How does an antibody grip a greasy patch with charges at its edges? On this DUF1659 domain-containing protein from Eubacteriales, the site centers on a helical surface of valine, alanine and leucine, bordered by lysine and glutamate. A binder has to cover the nonpolar middle while leaving the charged groups either water or a polar partner.

The structures and outcomes described here come from a prediction model rather than measurement, so real binding may differ.

Target: MSINSTHAETAMVVRYQTGLNAEGLPLTRQKSLAKVKESAAIEEVYAVATALFSLLEYPIVEIRRNSSYILTEE

Starting antibody Fv: VH: QVQLVQSGAEVKKPGASVKVSCKASGYTSSGAVINWMRQAPGQGLEWMGWIIVLMDLTKYADKFQGRVTFTLDTSISTAYMELSRLRSDDTAVYYCARSKNIPDPLDYWGQGTLVTVSS VL: DVVMTQSPLSLPVTLGQPASISCRSSQSLVSRNGITLLHWYLQKPGQSPQLLIYKASNRFSGVPDRFSGSGSGTDFTLKISRVEAEDVGVYYCMQTSKLPPTFGQGTKLEIK

Folding the sequences together gives this model.
């Protein structure tokens, strides 16, 4: 029995700071940017995320790359 | 060396659509952004929007939102700009130009595509 | 939108003399990391624009050293130390600091 794994999609998820809450702790939000090319290098993805959120003037807290795969039996 | 070659001049009637191609040679996947500009006869440059090659993400200038669509065919290293519901004031030379990332300068430009909209 | 205002709009110059083109922005073009996002292009007659100066003061590859850029904040200048016949065309400044990117109106440089 053979199981194949086929790439379905990759998204870049950026968490960024929008301010402070009532206790003075960081208030954050997330933005998911879908349809990142599977072949994209993580350095290129990071550079695009940094450039895009720099224009919005929000500090980036973290950047994730989420990939999903479809498993099928051969 | 990056070169951008655009499709040839087009003559269209009001209400039609036009699709301009921009083929890259020597093109890299290194985070390139394809920008689209236009220049009406005797006028300055106007930014229409960009598409980020790595993730097929678009941004359109508000003026063109709802009438313009940017697409990519990465198998042939080609970007497309389609403008619909053409008006006579859409007569212009349309340019594609590349930047390395969003805030970077437009370092390579296509030769331009004249689109003429007349009855 | 950030408005980019160039002056003069028309610049007749004698060959071999200096030329200076001003570009002003309605907002500061300094990014959060201290980088000035103002670029200069030349569109020669019948050609597409070509990059001259990026990030206010950096010459693009192959651009002669008679071209220089300066300025910060909202006031920027492109200088040509000695104008040559090949410098004829329309010069544009462009900001990429804020969305949408915007161009100046252009400055037409021509030989007297």
């Amino acid at each position: 029995m053979s199981i194949n794994s086929t790439h379905a999609e990759t998204a870049m998820v950026v968490r960024y700071q929008t301010g402070l809450n009532a206790e003075g702790l960081p208030l954050t939000r997330q933005k998911s940017l879908a349809k990142v090319k599977e072949s994209a290098a993580i350095e290129e993805v990071y550079a695009v995320a940094t450039a895009l959120f720099s224009l919005l003037e929000y500090p980036i807290v973290e950047i994730r790359r989420n990939s999903s795969y479809i498993l099928t039996e051969e | 060396q990056v070169q951008l070659v655009q499709s040839g001049a087009e003559v269209k009637k009001p209400g039609a659509s036009v699709k301009v191609s921009c083929k890259a040679s020597g093109y890299t996947s290194s985070g390139a952004v394809i920008n689209w500009m236009r220049q009406a006869p005797g006028q300055g440059l106007e930014w229409m929007g960009w598409i980020i090659v790595l993730m097929d993400l678009t941004k359109y200038a508000d003026k063109f939102q709802g009438r313009v669509t940017f697409t990519l065919d990465t198998s042939i290293s080609t970007a497309y700009m389609e403008l619909s519901r053409l008006r006579s004031d859409d007569t212009a030379v349309y340019y594609c130009a590349r930047s390395k990332n969003i805030p970077d300068p437009l370092d390579y430009w296509g030769q331009g595509t004249l689109v003429t909209v007349s009855s | 939108d950030v408005v980019m205002t160039q002056s003069p709009l028309s610049l007749p110059v004698t060959l071999g003399q200096p030329a200076s083109i001003s570009c002003r922005s309605s907002q500061s073009l300094v990014s959060r990391n201290g980088i000035t996002l103002l670029h200069w292009y030349l569109q020669k007659p019948g050609q597409s624009p070509q990059l001259l100066i990026y990030k206010a003061s950096n010459r693009f590859s192959g651009v002669p050293d008679r071209f220089s850029g300066s300025g910060s904040g909202t006031d920027f200048t492109l200088k040509i130390s000695r104008v040559e016949a090949e410098d004829v065309g329309v010069y544009y400044c462009m900001q990429t600091s804020k969305l949408p990117p915007t161009f100046g109106q252009g400055t037409k440089l021509e030989i007297k």

Antibody residues are marked HC for heavy chain or LC for light chain, and unmarked residues belong to the target. Numbering is sequential along each chain. Each variant is built from and compared with the reference, the best design so far.

## Variant 1: HC S29N

HC S29N, in CDR-H1, is predicted to leave binding about the same. Serine only grazes E44 on the target's helix, and the longer asparagine does no more. Serine stays.

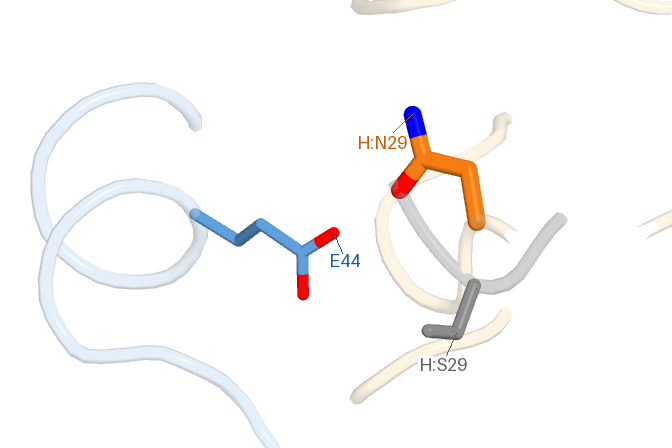
HC S29N near E44, with the old side chain in gray, the new one in orange and the target in blue. These views use one predicted model apiece and draw its polar contacts as dashes; the description keeps to bonds found in a majority of the models.

## Variant 2: HC I102L

In CDR-H3, HC I102L is predicted to boost binding. Isoleucine rests against L52 and L55, while leucine keeps both and adds A51. The two side chains are isomers, so the gain probably comes from shape: branching farther from the backbone seems to suit this helix. This becomes the reference.

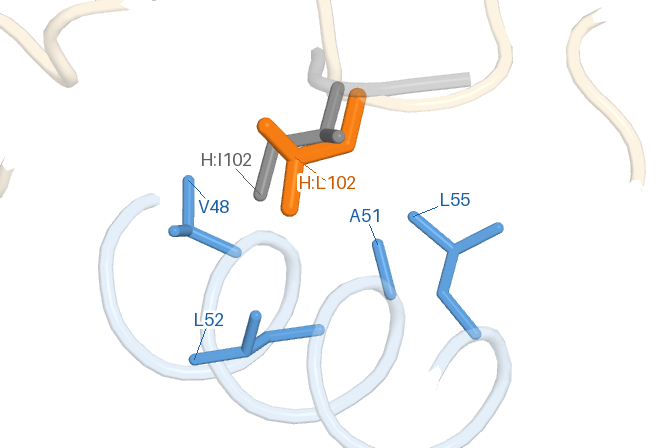
HC I102L with target residues V48, A51, L52 and L55.

## Variant 3: LC P101F

The complex is predicted to be about as stable with LC P101F in CDR-L3. Proline has no consistent contact with the target, whereas phenylalanine reaches L55. That leucine already meets HC L102 and LC L99, which may leave little to gain. The substitution is dropped.

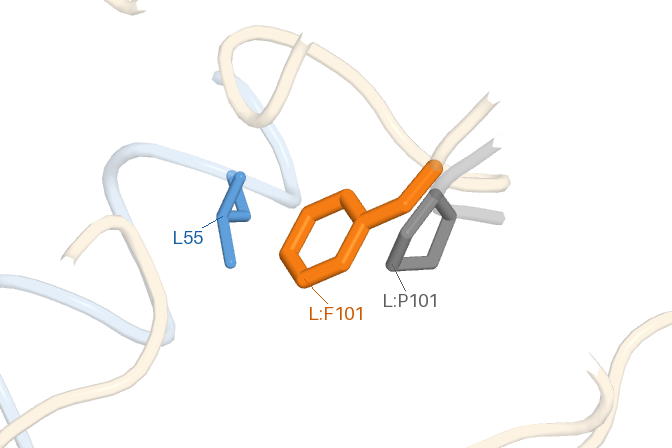
LC P101F beside target residue L55.

## Variant 4: HC G31A

HC G31A makes little difference to predicted binding. Glycine in this CDR-H1 position has no steady partner, and alanine lays its methyl group against E44. So small a contact probably buries little nonpolar surface. The reference is unchanged.

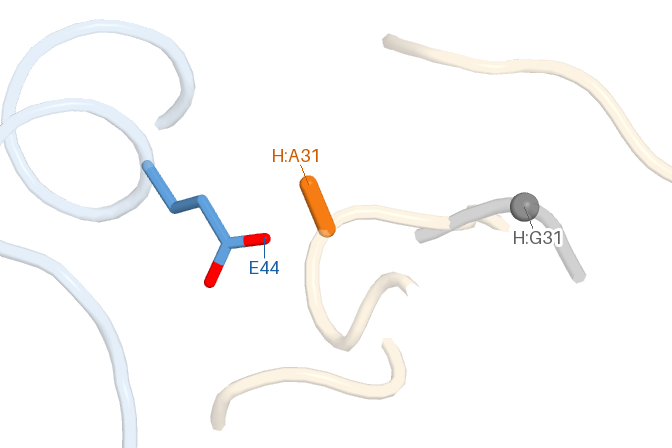
HC G31A near E44, with the old binder overlaid on the new pose.

## Variant 5: HC W50Y

HC W50Y, in CDR-H2, is predicted to destabilize the complex severely. Tryptophan sits against L52, but with tyrosine the antibody cannot be placed reliably on the target. The smaller, more polar ring may cover the leucine poorly or give neighboring loops less support. Tryptophan is retained.

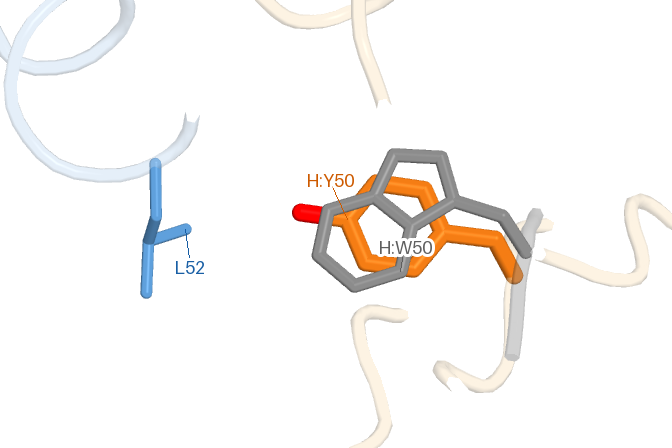
HC W50Y with target residue L52.

## Variant 6: HC T28I and HC S30L

Together, HC T28I and HC S30L in CDR-H1 are predicted to stabilize the complex. Neither original residue has a lasting contact, nor does the new HC I28. HC L30, however, lies against K37, A40 and E44, and its backbone hydrogen-bonds to E44.

Lysine and glutamate have nonpolar stems beneath their charged tips, which a leucine can cover. That makes HC L30 the likelier contributor, though neither substitution is tested alone. Both enter the reference.

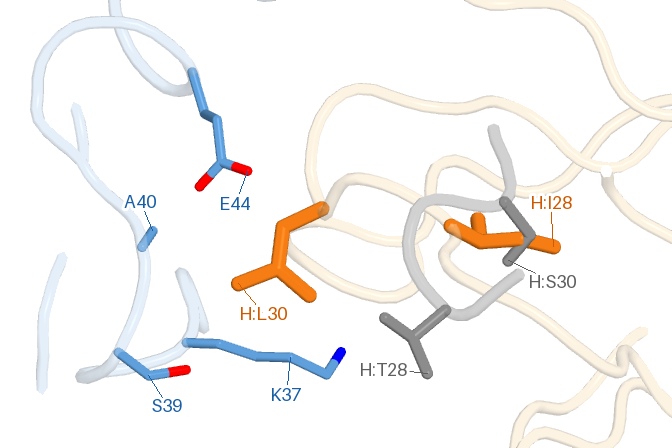
HC S30L and HC T28I with K37, S39, A40 and E44, the old binder overlaid on the new pose.

## Variant 7: HC M55I

The CDR-H2 substitution HC M55I is predicted to diminish binding. Both side chains touch M12 and L33 on the target's strands and V36 in a loop, so the contacts alone do not explain the loss. Flexible methionine may fit this recess more comfortably than branched isoleucine. Methionine stays.

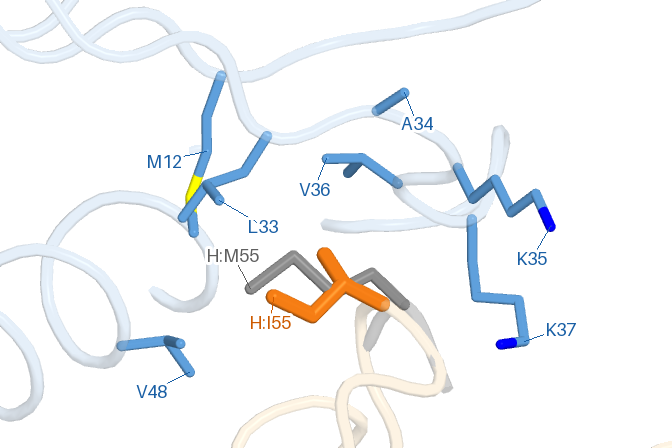
HC M55I among target residues including M12, L33, V36 and V48.

## Variant 8: LC P101F

Tried on the updated reference, LC P101F leaves predicted binding essentially unchanged. The ring again meets L55, a contact proline lacks, and again it is not kept.

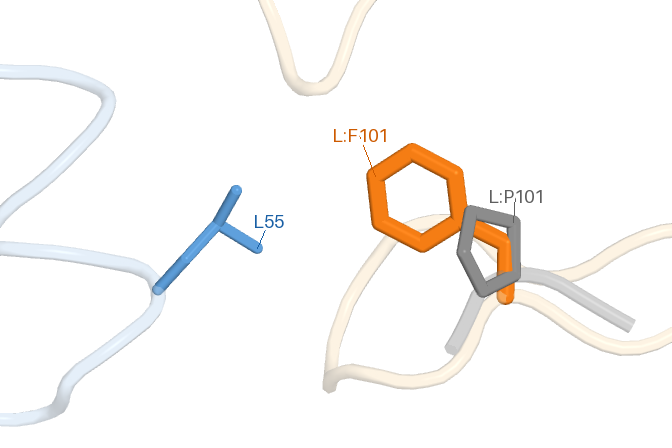
LC P101F and the target's L55.

## Variant 9: LC S97A

LC S97A is predicted neither to stabilize nor to destabilize the complex appreciably. Serine and alanine both just brush L55 from CDR-L3, suggesting that the hydroxyl does little at the interface. The reference keeps serine.

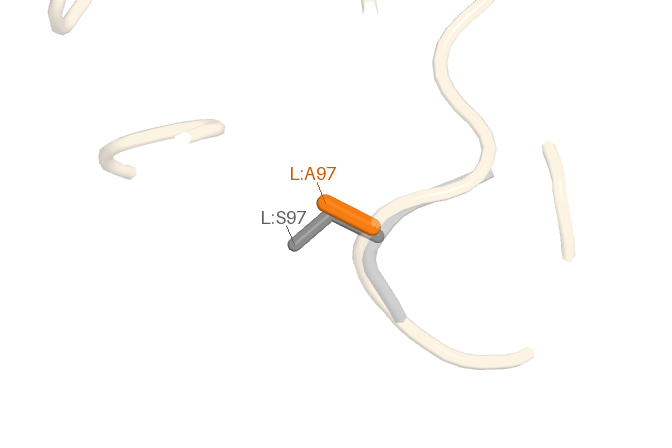
LC S97A, with no target residue near enough to be drawn.

## Variant 10: HC S29T, HC L54H and HC N101I

Combining HC S29T, HC L54H and HC N101I, one in each heavy-chain CDR, is predicted to diminish binding sharply. In the reference, HC S29 hydrogen-bonds to E44 and HC N101 to the backbone of A47. HC L54 nestles among V36, A40, V45 and V48, with a main-chain hydrogen bond to K37.

The variant yields no trustworthy pose to compare. Polar histidine in a nonpolar pocket is a plausible cause, but the other substitutions could share the blame. All three are discarded.

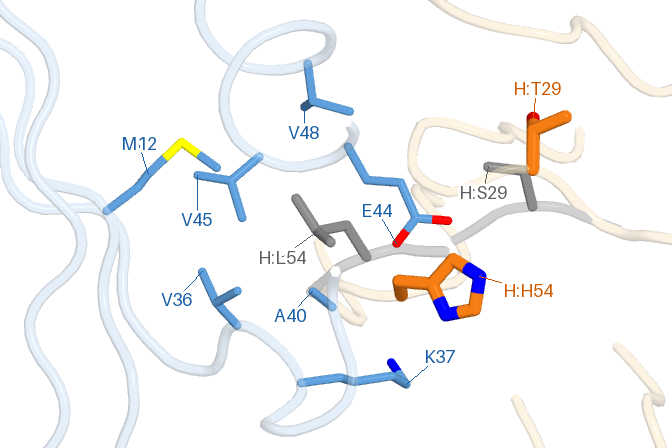
HC L54H and HC S29T overlaid on the earlier design's pose, near V36, K37, A40, E44, V45 and V48.

## Variant 11: HC I52L, HC L54Y and HC P103V

A large destabilization is predicted for HC I52L, HC L54Y and HC P103V together. Beforehand, CDR-H2 sets HC I52 against V48 and HC L54 in its pocket, while HC P103 in CDR-H3 skims A51. Afterward, the antibody's position is uncertain. Tyrosine may be too bulky, or the other substitutions may reshape their loops. None is carried forward.

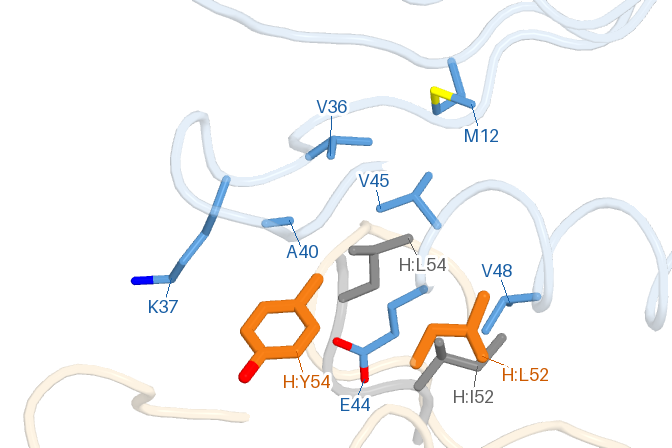
HC L54Y and HC I52L with target residues including V36, A40, V45 and V48.

## Variant 12: HC G31A and LC P101F

Pairing HC G31A with LC P101F has no clear effect on predicted binding. Alanine presses on E44 where glycine lightly touches E44 and V48, and phenylalanine once more finds L55. Two individually neutral substitutions remain neutral together, so the reference stands.

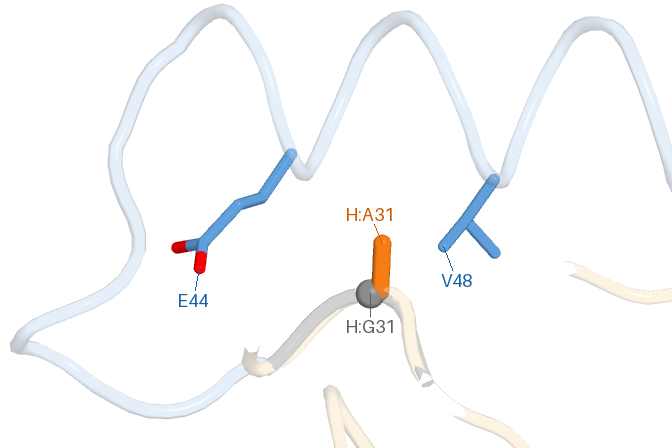
HC G31A with target residues E44 and V48.

## Variant 13: HC L54F and HC L102I

HC L54F with HC L102I is predicted to destabilize the complex greatly. Phenylalanine keeps the contacts of HC L54 and adds E44, and HC N101 now touches V48. However, HC S29 loses its hydrogen bond to E44 and HC L30 loses K37 and A40, as though the ring crowds CDR-H1 aside.

Meanwhile, HC I102 holds L52 but gives up A51 and L55. Since this reverses an earlier gain, the loss cannot be pinned on phenylalanine alone. Both leucines stay.

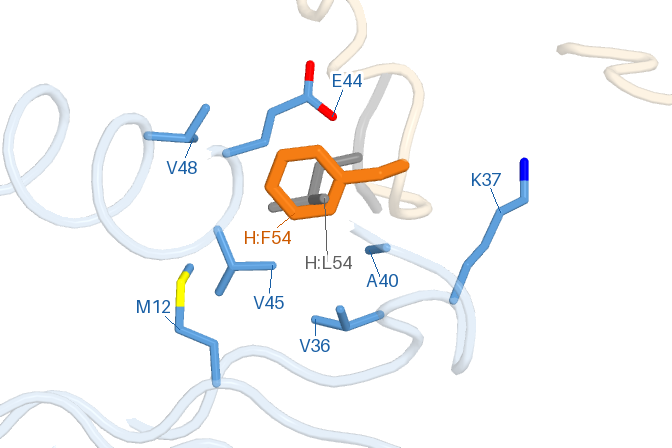
HC L54F with M12, V36, K37, A40, E44, V45 and V48.

## Variant 14: HC G31A, HC P103L and LC A56V

HC G31A, HC P103L and LC A56V are jointly predicted to boost binding. Where proline hardly reaches A51, HC L103 settles against both A51 and L55. HC A31 only skims E44, A47 and V48, and LC position 56 in CDR-L2 has no steady contact before or after.

Elsewhere, new hydrogen bonds link the LC R32 backbone to E57 and LC N33 to S54, while HC L54 loses A40 and HC N101 loses its bond to A47. Fuller coverage of the helix by leucine is a reasonable explanation, although no variant isolates it. All three substitutions join the reference.

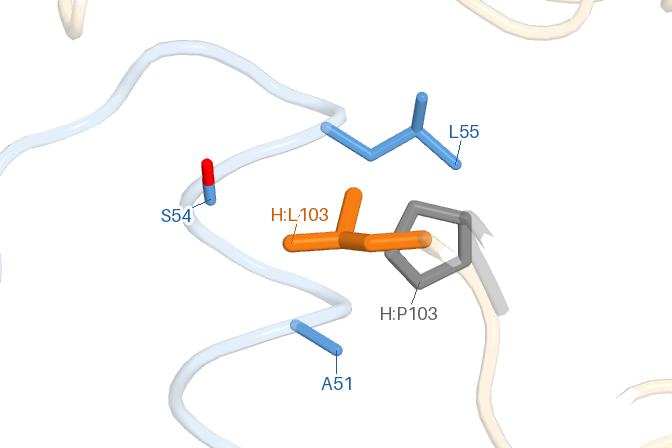
HC P103L with target residues A51, S54 and L55.

## Variant 15: HC L103Y and LC R32H

HC L103Y plus LC R32H is predicted to diminish binding. Tyrosine keeps A51 but loses L55. In CDR-L1, histidine still touches E57 but lacks arginine's backbone hydrogen bond to it and its contact with P59.

The bond from LC N33 to S54 and the salt bridge from LC K98 to E57 also disappear, though HC N101 regains its bond to A47. Either ring might disturb how the light chain meets the polar edge. Neither is kept.

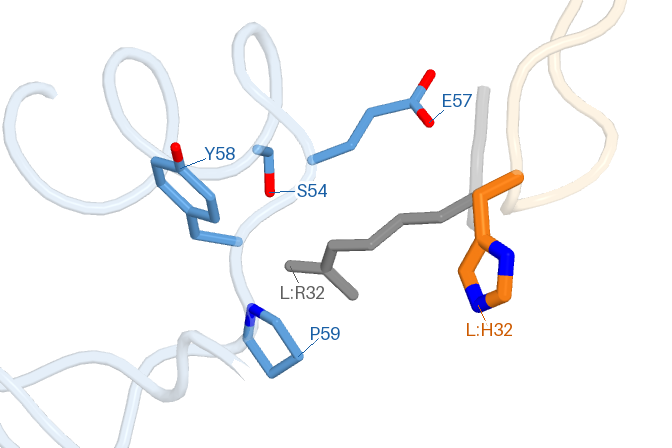
LC R32H with target residues S54, E57, Y58 and P59.

## The resulting design

Variant 14 is the best overall, with a confidently modeled interface and far better predicted binding than the start. It carries HC T28I, HC S30L, HC G31A, HC I102L, HC P103L and LC A56V.

Final sequence: VH: QVQLVQSGAEVKKPGASVKVSCKASGYISLAAVINWMRQAPGQGLEWMGWIIVLMDLTKYADKFQGRVTFTLDTSISTAYMELSRLRSDDTAVYYCARSKNLLDPLDYWGQGTLVTVSS VL: DVVMTQSPLSLPVTLGQPASISCRSSQSLVSRNGITLLHWYLQKPGQSPQLLIYKVSNRFSGVPDRFSGSGSGTDFTLKISRVEAEDVGVYYCMQTSKLPPTFGQGTKLEIK

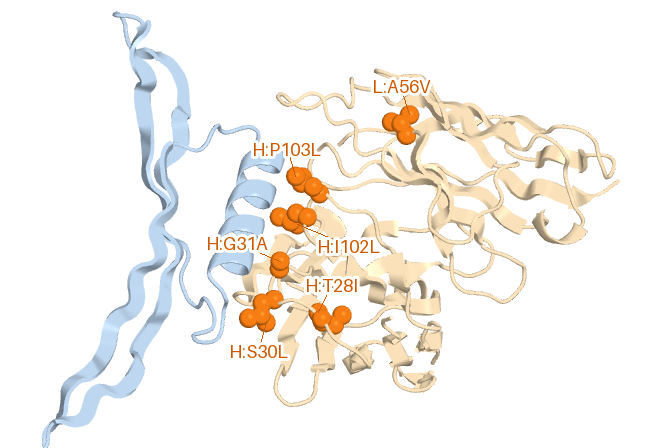
The final complex, with the target in pale blue, the antibody in pale orange and side chains that differ from the start as orange spheres.

The predictions favor aliphatic side chains over the target's nonpolar middle: leucines at HC 102 and HC 103 against A51 and L55, supported by LC L99, with HC I52 and HC L54 around V48. They also favor flexible methionine at HC 55 toward M12, L33 and V36, and tryptophan at HC 50.

At the edges, the preferred design combines packing with polar partners. HC L30 lies across K37, A40 and E44, HC Y27 and HC S29 hydrogen-bond to E44, and HC D56 pairs with K37. At the other end, LC R32 and LC K98 engage E57, and LC N33 bonds to S54.

The predictions argue against tyrosine at HC 50 and isoleucine at HC 55. Aromatic rings at HC 54, HC 103 and LC 32 also look risky, though they appear only alongside other substitutions. An extra contact is not enough in itself, as phenylalanine at LC 101 shows: this target seems to reward side chains that fit without displacing their neighbors.